# Nanobody variants against a ribosomal-protein-alanine acetyltransferase

Target, ribosomal-protein-alanine acetyltransferase from the Terrabacteria group (possibly a single domain): MNYPIAALPQLETDRIILREISQDDALGMFNYAKRENVGPKAGWPPHEQIEQTSEIIKNMQESMLTETNIGVWAIVHKDDQKMIGTVGLHRLDQKKECVELGYVLSPDYCGQGLMKEACTTLIRWCFEDLQLYRLECGHFEFNTQSKRVIEKLGFRFEGISRKKVVLLDGSRCDLYNYSILKPEYNSKKLPW

Starting nanobody, numbered sequentially like the target: QVQLVESGGGLVQPGGRLRLSCAASGFFFSMAIMQWYRQSPGTERELVAAINPNGSATDYGDSVKGRFTISRDNAKTTVYLEMNSLKPEDTATYYCSADIMFMQYWGRGTQVTVSS

The two are predicted to dock like this:
Amino acid sequence: MNYPIAALPQLETDRIILREISQDDALGMFNYAKRENVGPKAGWPPHEQIEQTSEIIKNMQESMLTETNIGVWAIVHKDDQKMIGTVGLHRLDQKKECVELGYVLSPDYCGQGLMKEACTTLIRWCFEDLQLYRLECGHFEFNTQSKRVIEKLGFRFEGISRKKVVLLDGSRCDLYNYSILKPEYNSKKLPW
Amino acid sequence: QVQLVESGGGLVQPGGRLRLSCAASGFFFSMAIMQWYRQSPGTERELVAAINPNGSATDYGDSVKGRFTISRDNAKTTVYLEMNSLKPEDTATYYCSADIMFMQYWGRGTQVTVSS
């Protein structure tokens, strides 16, 4: 794979721009991250104050382009001029040429195909430019919204890690695991 | 900058006890899932124990369940691993890990050696 790199690329689609996350995104992120129906679906608590959001963005910036992490893009809606979510590439294994895709979208922008639009652009960069071999993604068993996104992106189901996740309330849930391989991307077998 | 610093490792006889500590800084500790992992040479790193942000729920690997206890003190930003009834099979480097919003951080590890 073509790593390390000097910076995250800016990527653009019809409706969105993906760019490196910055502190200017703190208010936009806080507006969705404070909601009860966002973070808990992915295992993190709602943000209580914007200072927590700013500290998380600082941690994202400090973790960018390392041996074990690539980083986080802000999703910017062009027409609304608004930061509406993130996509990220985490848990990098350079020897295996493998990385995990993570994402969050404001509930105000769900149901419009925007997460698929963002992820397909990033996936294309992963296989064409980064030269990744294996891209992973997963969802908690109850997160049907994320399941739909993963399926629309053409990820192949690999199995269930039974009761692997301890949730914020102490209960356990299954983790559903998926992947895309470079041969699958190159053969144009993806539904986009 | 995020830092995780493990301490409390050492040499102990079979059946002995050790308490590991992990001092954390540079992030909101109370929002993080904290974990202990271990690794022996030539093996993959394995999960030993995990604890949720408020400390109300814990998880353990099958080989340590009933012998090890994870706990956290959010005021001191520290996570602990109390290890009892230690066996030679517990010999490994033990790593502290923090998970927050897709980001995972690692300490440098502390060595635990169980031998007579």

All structures and outcomes here come from computational prediction, not from an assay.

## 1. N52M

Owing to N52M, the predicted complex strengthens. In CDR2, N52 hydrogen-bonds to the backbone of target L168, whereas methionine packs against target V166 and L168. A nonpolar side chain probably suits this hydrophobic pair better. This variant becomes the template.

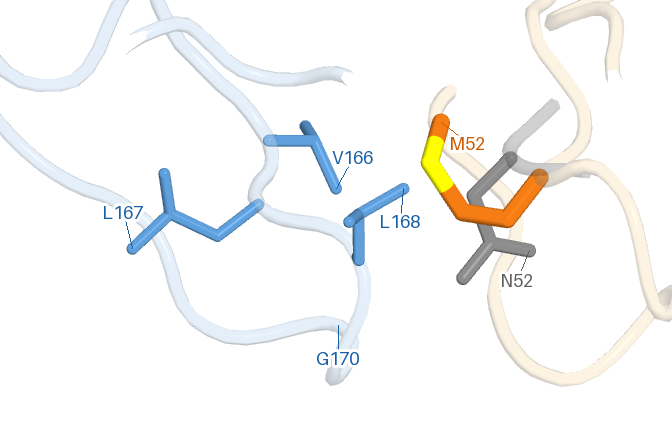
N52M near target V166 and L168, with the old side chain gray, the new one orange and target residues blue. Here and below, any dashes link polar atoms that lie close in one sampled model; the discussion ignores those that don't recur across predictions.

## 2. M103I

With M103I, the binder is predicted to bind much less tightly. This CDR3 position exchanges contact with target N59 for S63 while keeping M60. The shorter, branched side chain may leave N59 poorly covered in this setting. The template is unchanged.

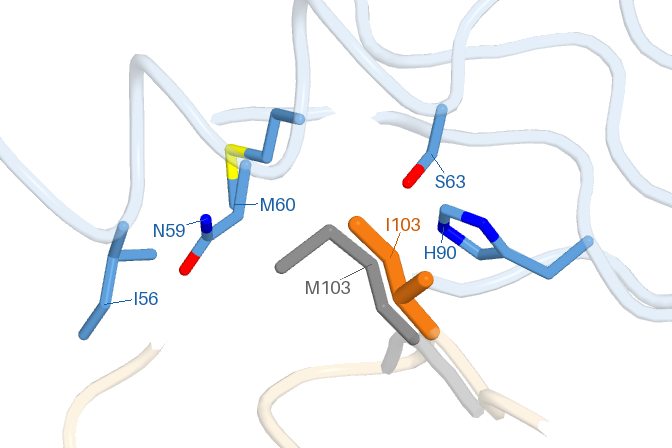
M103I near target N59, M60 and S63.

## 3. F27N+I100V

According to the model, F27N+I100V sharply decreases binding. V100 in CDR3 still contacts target I56, and N27 in CDR1 meets target E55, which phenylalanine only grazes. However, binder G26 loses its backbone hydrogen bond to target N59, and binder F28 leaves target E51 and Q52. CDR1 appears disturbed, and neither mutation is kept.

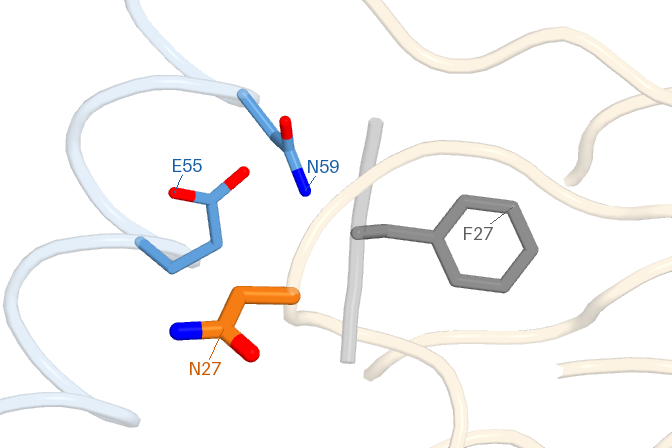
F27N near target E55 and N59.

## 4. F27M+Y105R

Predicted binding after F27M+Y105R deteriorates greatly. M27 gains a backbone hydrogen bond to target E55, but R105 in CDR3 loses the tyrosine's hydrogen bond to target S63. Binder F28, M101 and F102 also shed contacts. Either mutation could be responsible, and both are dropped.

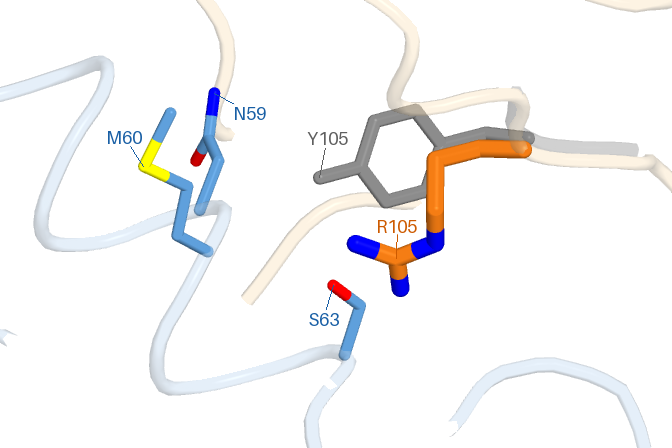
Y105R near target N59, M60 and S63.

## 5. Q104D

The Q104D variant loses predicted affinity and is discarded. In CDR3, glutamine hardly reaches target R91 in the template, whereas aspartate forms a salt bridge with it. The contacts do not explain the decline.

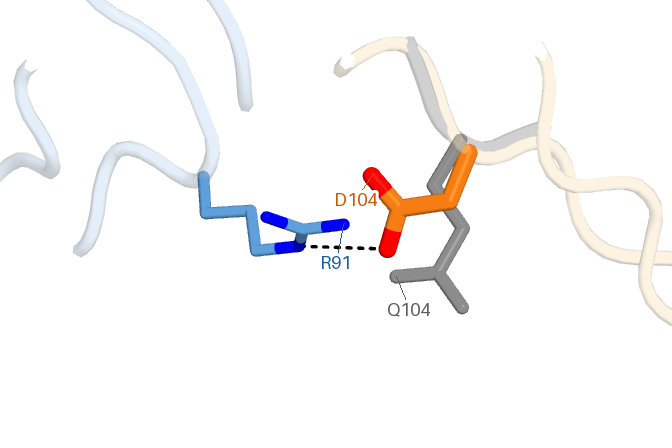
Q104D beside target R91.

## 6. M52S+Q104D

Owing to M52S+Q104D, the modelled complex weakens greatly. The salt bridge to target R91 forms again, but the small, polar S52 gives up the packing on target V166 and L168. Since Q104D alone costs less, losing methionine probably adds to the penalty. The template stands.

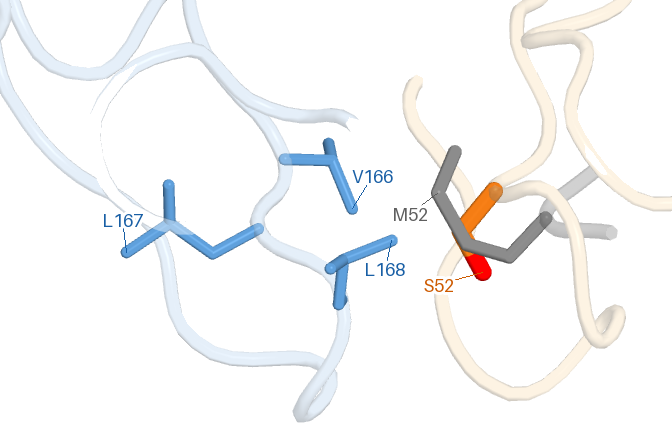
M52S near target V166, L167 and L168.

## 7. F28Y+D99L

With F28Y+D99L, the binder is expected to bind more tightly. Y28 contacts target E51, Q52 and E55 as phenylalanine does, and L99 in CDR3 remains as marginal to target R91 as aspartate. Binder M31 and P53 gain contact with target P45, though other contacts lapse. Tyrosine's hydroxyl may suit its polar surroundings, but the contributions cannot be separated. Both mutations enter the template.

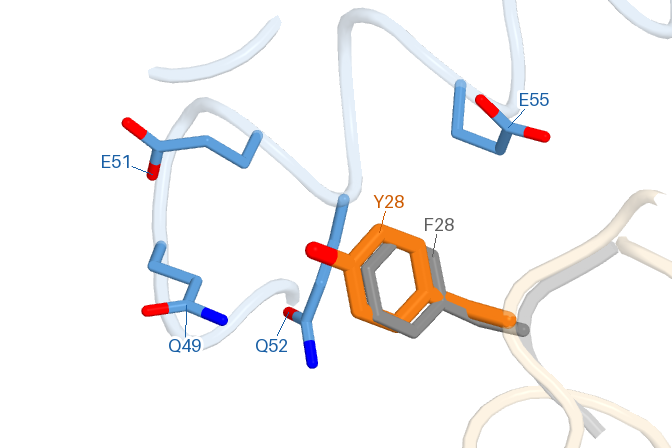
F28Y near target E51, Q52 and E55.

## 8. F27W+I100K

According to the model, F27W+I100K severely reduces binding. The variant cannot be placed reliably on the target, so its contacts are unknown. Tryptophan adds bulk to CDR1, and lysine puts a charge where isoleucine meets the hydrophobic target I56. Either could be disruptive, and neither is retained.

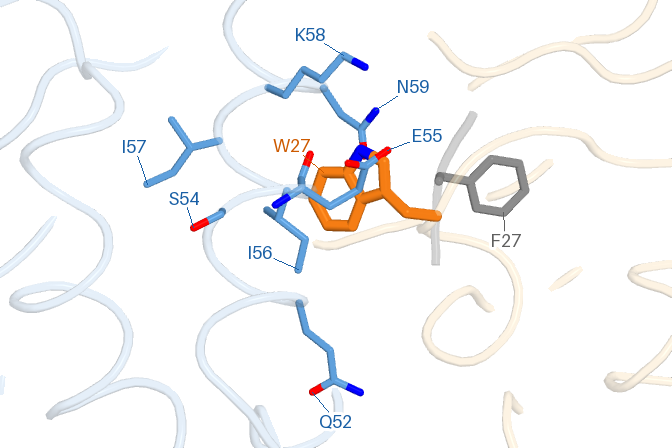
F27W, with the variant superposed on the template's pose, near target E55, I56 and N59.

## 9. G26Y+I33H

Computed binding after G26Y+I33H deteriorates markedly. In CDR1, position 26 keeps its backbone hydrogen bond to target N59, and H33 adds one to the backbone of target G43, which isoleucine scarcely reaches. Binder M103 and Y105, however, lose their contacts with target N59. The new residues may shift how the loops sit, and the template is kept.

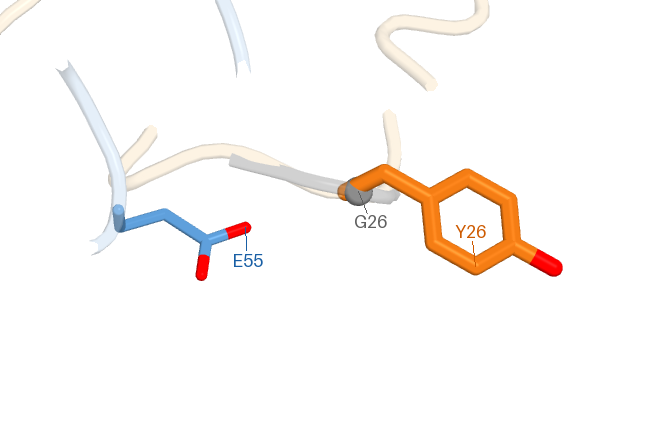
G26Y near target E55.

## 10. Y28N+D59E

The Y28N+D59E variant loses modelled affinity. Asparagine only brushes the target helix that tyrosine covers at E51, Q52 and E55. In CDR2, E59 preserves the salt bridge to target R172 and the contact with target V166. Loss of the ring is the likelier cause, although it is not isolated. Neither mutation carries forward.

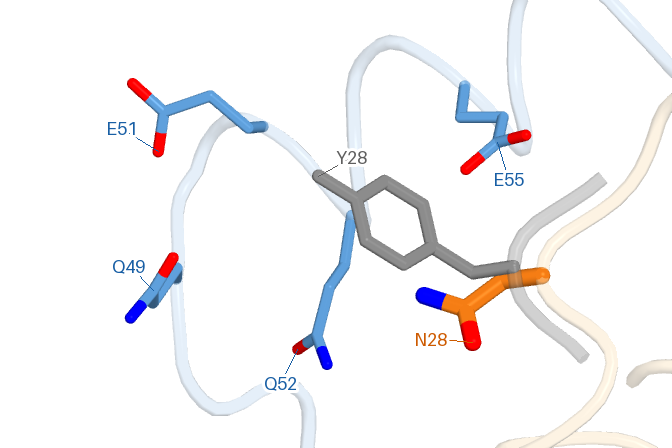
Y28N near target E51, Q52 and E55.

## 11. M103I+Y105F

Owing to M103I+Y105F, the predicted complex strengthens. I103 keeps target M60 but again loses N59. F105 trades the tyrosine's hydrogen bond to the backbone of target N59 for packing against that residue, and still contacts target S63. Binder V2 gains a backbone hydrogen bond to target E62.

M103I alone is unfavorable in variant 2, so F105 may compensate by covering target N59, though the intervening F28Y+D99L could also matter. The pair joins the template.

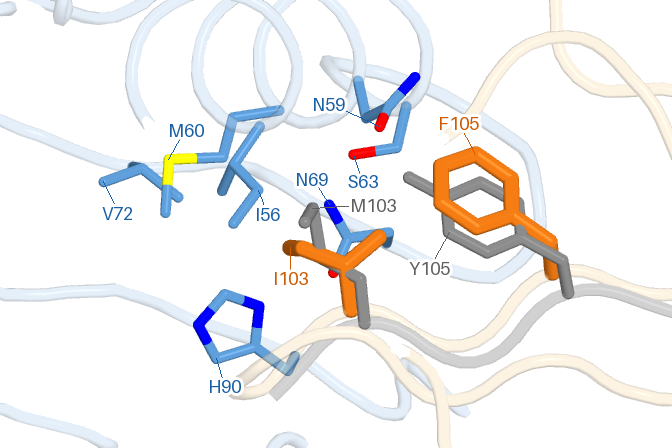
M103I+Y105F near target N59, M60 and S63.

## 12. F27Y+P53L

With F27Y+P53L, the binder is predicted to bind far less tightly. L53 in CDR2 retains proline's contacts with target P45 and L168. Y27 takes over target E51 and Q52 from binder Y28, and binder G26 loses its hydrogen bond to target N59. This suggests a rearranged CDR1. The template stays.

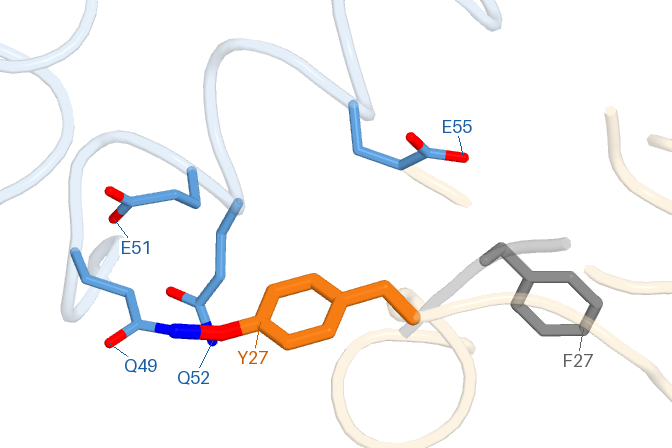
F27Y near target E51, Q52 and E55, with the template superposed on the new pose.

## 13. F27Y+T58S

According to the model, F27Y+T58S strongly decreases binding. S58 in CDR2 loses only a marginal contact with target V166. Y27 again displaces binder Y28 from target E51 and Q52, and the bond from binder G26 to target N59 disappears. The repeated pattern implicates F27Y, despite a new backbone hydrogen bond to target E55. Both mutations are dropped.

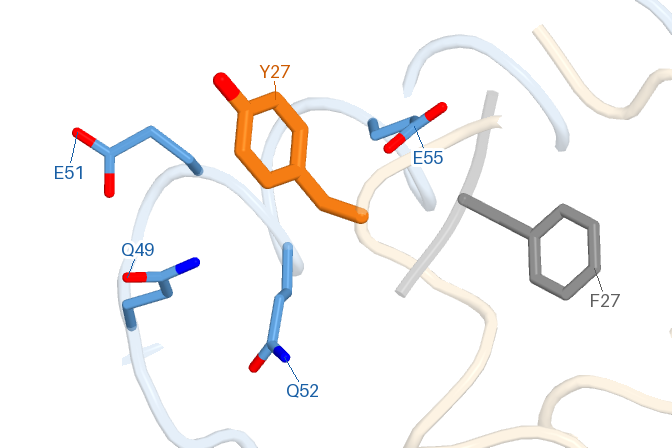
F27Y beside target Q49, E51, Q52 and E55, with the template overlaid on the new pose.

## 14. Y28L+F105G

Predicted binding after Y28L+F105G deteriorates sharply. L28 gives up target E51 and gains I56, while glycine has no side chain to cover target N59 and S63. Binder V2 also loses its bond to target E62. Removing either ring could account for the result, and the template is unchanged.

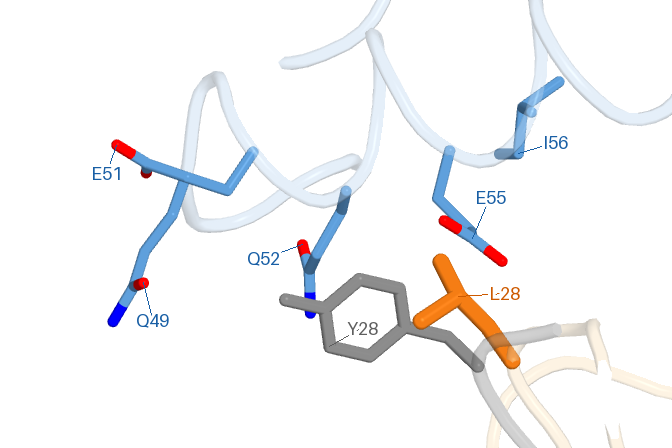
Y28L near target E51, Q52, E55 and I56.

## 15. F102L+F105L

The F102L+F105L variant loses much of its computed affinity. L102 in CDR3 still contacts target H90 and G102, but L105 leaves target N59 and barely reaches S63. Binder framework E44 also approaches the like-charged target D93. Leucine may be too small at one or both positions, and neither is adopted.

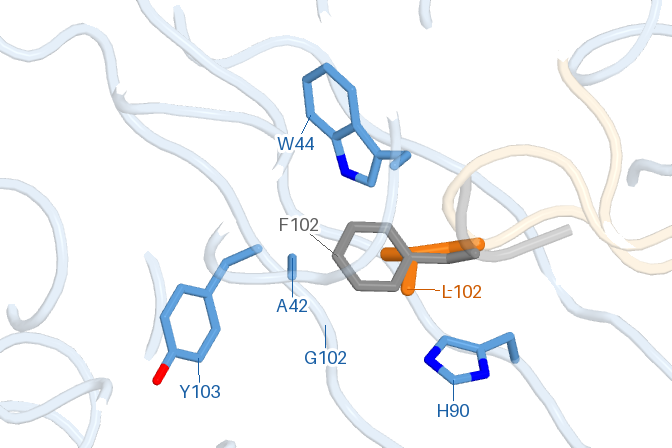
F102L near target W44, H90, G102 and Y103.

## 16. G26S

Owing to G26S, the modelled complex weakens substantially. Serine only grazes target E55, and the backbone hydrogen bonds from position 26 to target N59 and from binder V2 to target E62 are lost. Together with variant 9, this suggests that the loop needs glycine's small size or flexibility. G26 stays.

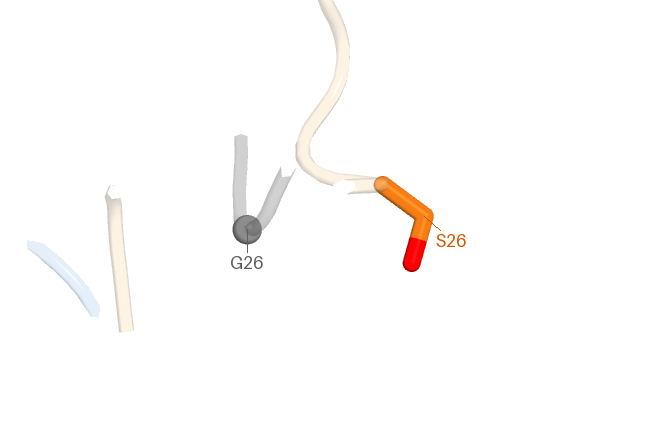
G26S, with the template superposed on the new pose and no target residue close enough to draw.

## 17. D59N

With D59N, the binder is expected to bind less tightly. Asparagine keeps contact with target V166, but the salt bridge to target R172 becomes a hydrogen bond, and binder V2 and Y28 each lose a contact. The negative charge probably matters here, and D59 is retained.

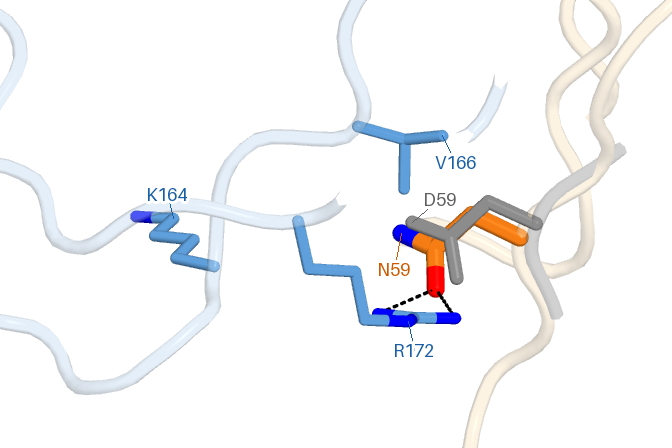
D59N near target K164, V166 and R172.

## 18. F27N

According to the model, F27N greatly decreases binding. N27 gains a backbone hydrogen bond to target E55, but binder V2, G26 and Y28 lose target E62, N59 and E51, respectively. Since F27 itself has little target contact, it probably acts by holding CDR1 in shape. The template is kept.

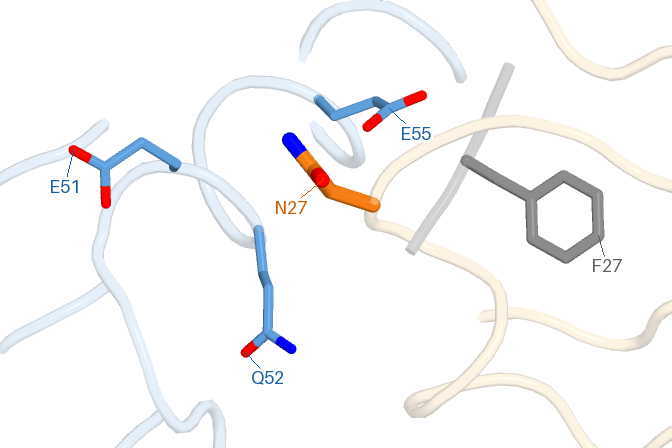
F27N near target E51, Q52 and E55, with the template overlaid on the new pose.

## Final design and target preferences

The best design is variant 11, which carries F28Y+N52M+D99L+M103I+Y105F. It is predicted to bind far better than the starting nanobody, with a confidently modelled interface.

Final sequence: QVQLVESGGGLVQPGGRLRLSCAASGFYFSMAIMQWYRQSPGTERELVAAIMPNGSATDYGDSVKGRFTISRDNAKTTVYLEMNSLKPEDTATYYCSALIMFIQFWGRGTQVTVSS

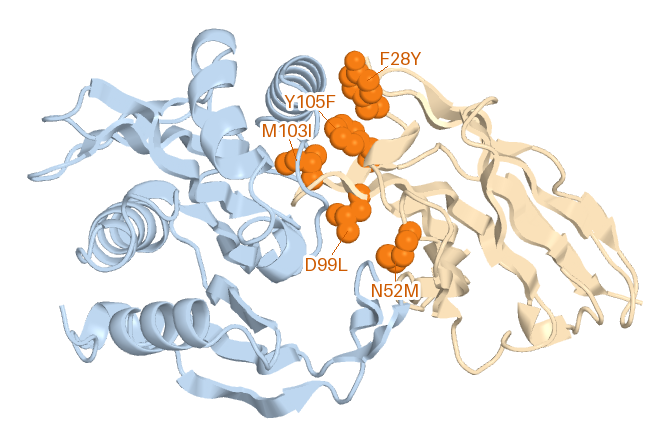
The final complex, with the target pale blue, the binder pale orange and side chains that differ from the start as orange spheres.

Along the target helix spanning E51 to S63, the predictions favor aromatic and hydrophobic coverage. Binder Y28 lies against target E51, Q52 and E55, and binder F105 against target N59 and S63. Nonpolar binder I100, M101 and I103 cover target W44, I56 and M60, while binder F102 meets target H90 and G102. Support for these side chains comes mostly from paired mutations or contacts alone, and I103 is favored only in a design that also carries F105.

In CDR2, the predictions favor methionine at position 52 against target L168 and an acidic residue at position 59 opposite target R172. In CDR1, they favor keeping G26 and F27, which appear to position the loop.

They disfavor small polar residues at binder positions 27 and 52, losing the rings at 28 and 105, and aspartate at 104. A new salt bridge or hydrogen bond does not by itself improve predicted binding, particularly when existing contacts are displaced.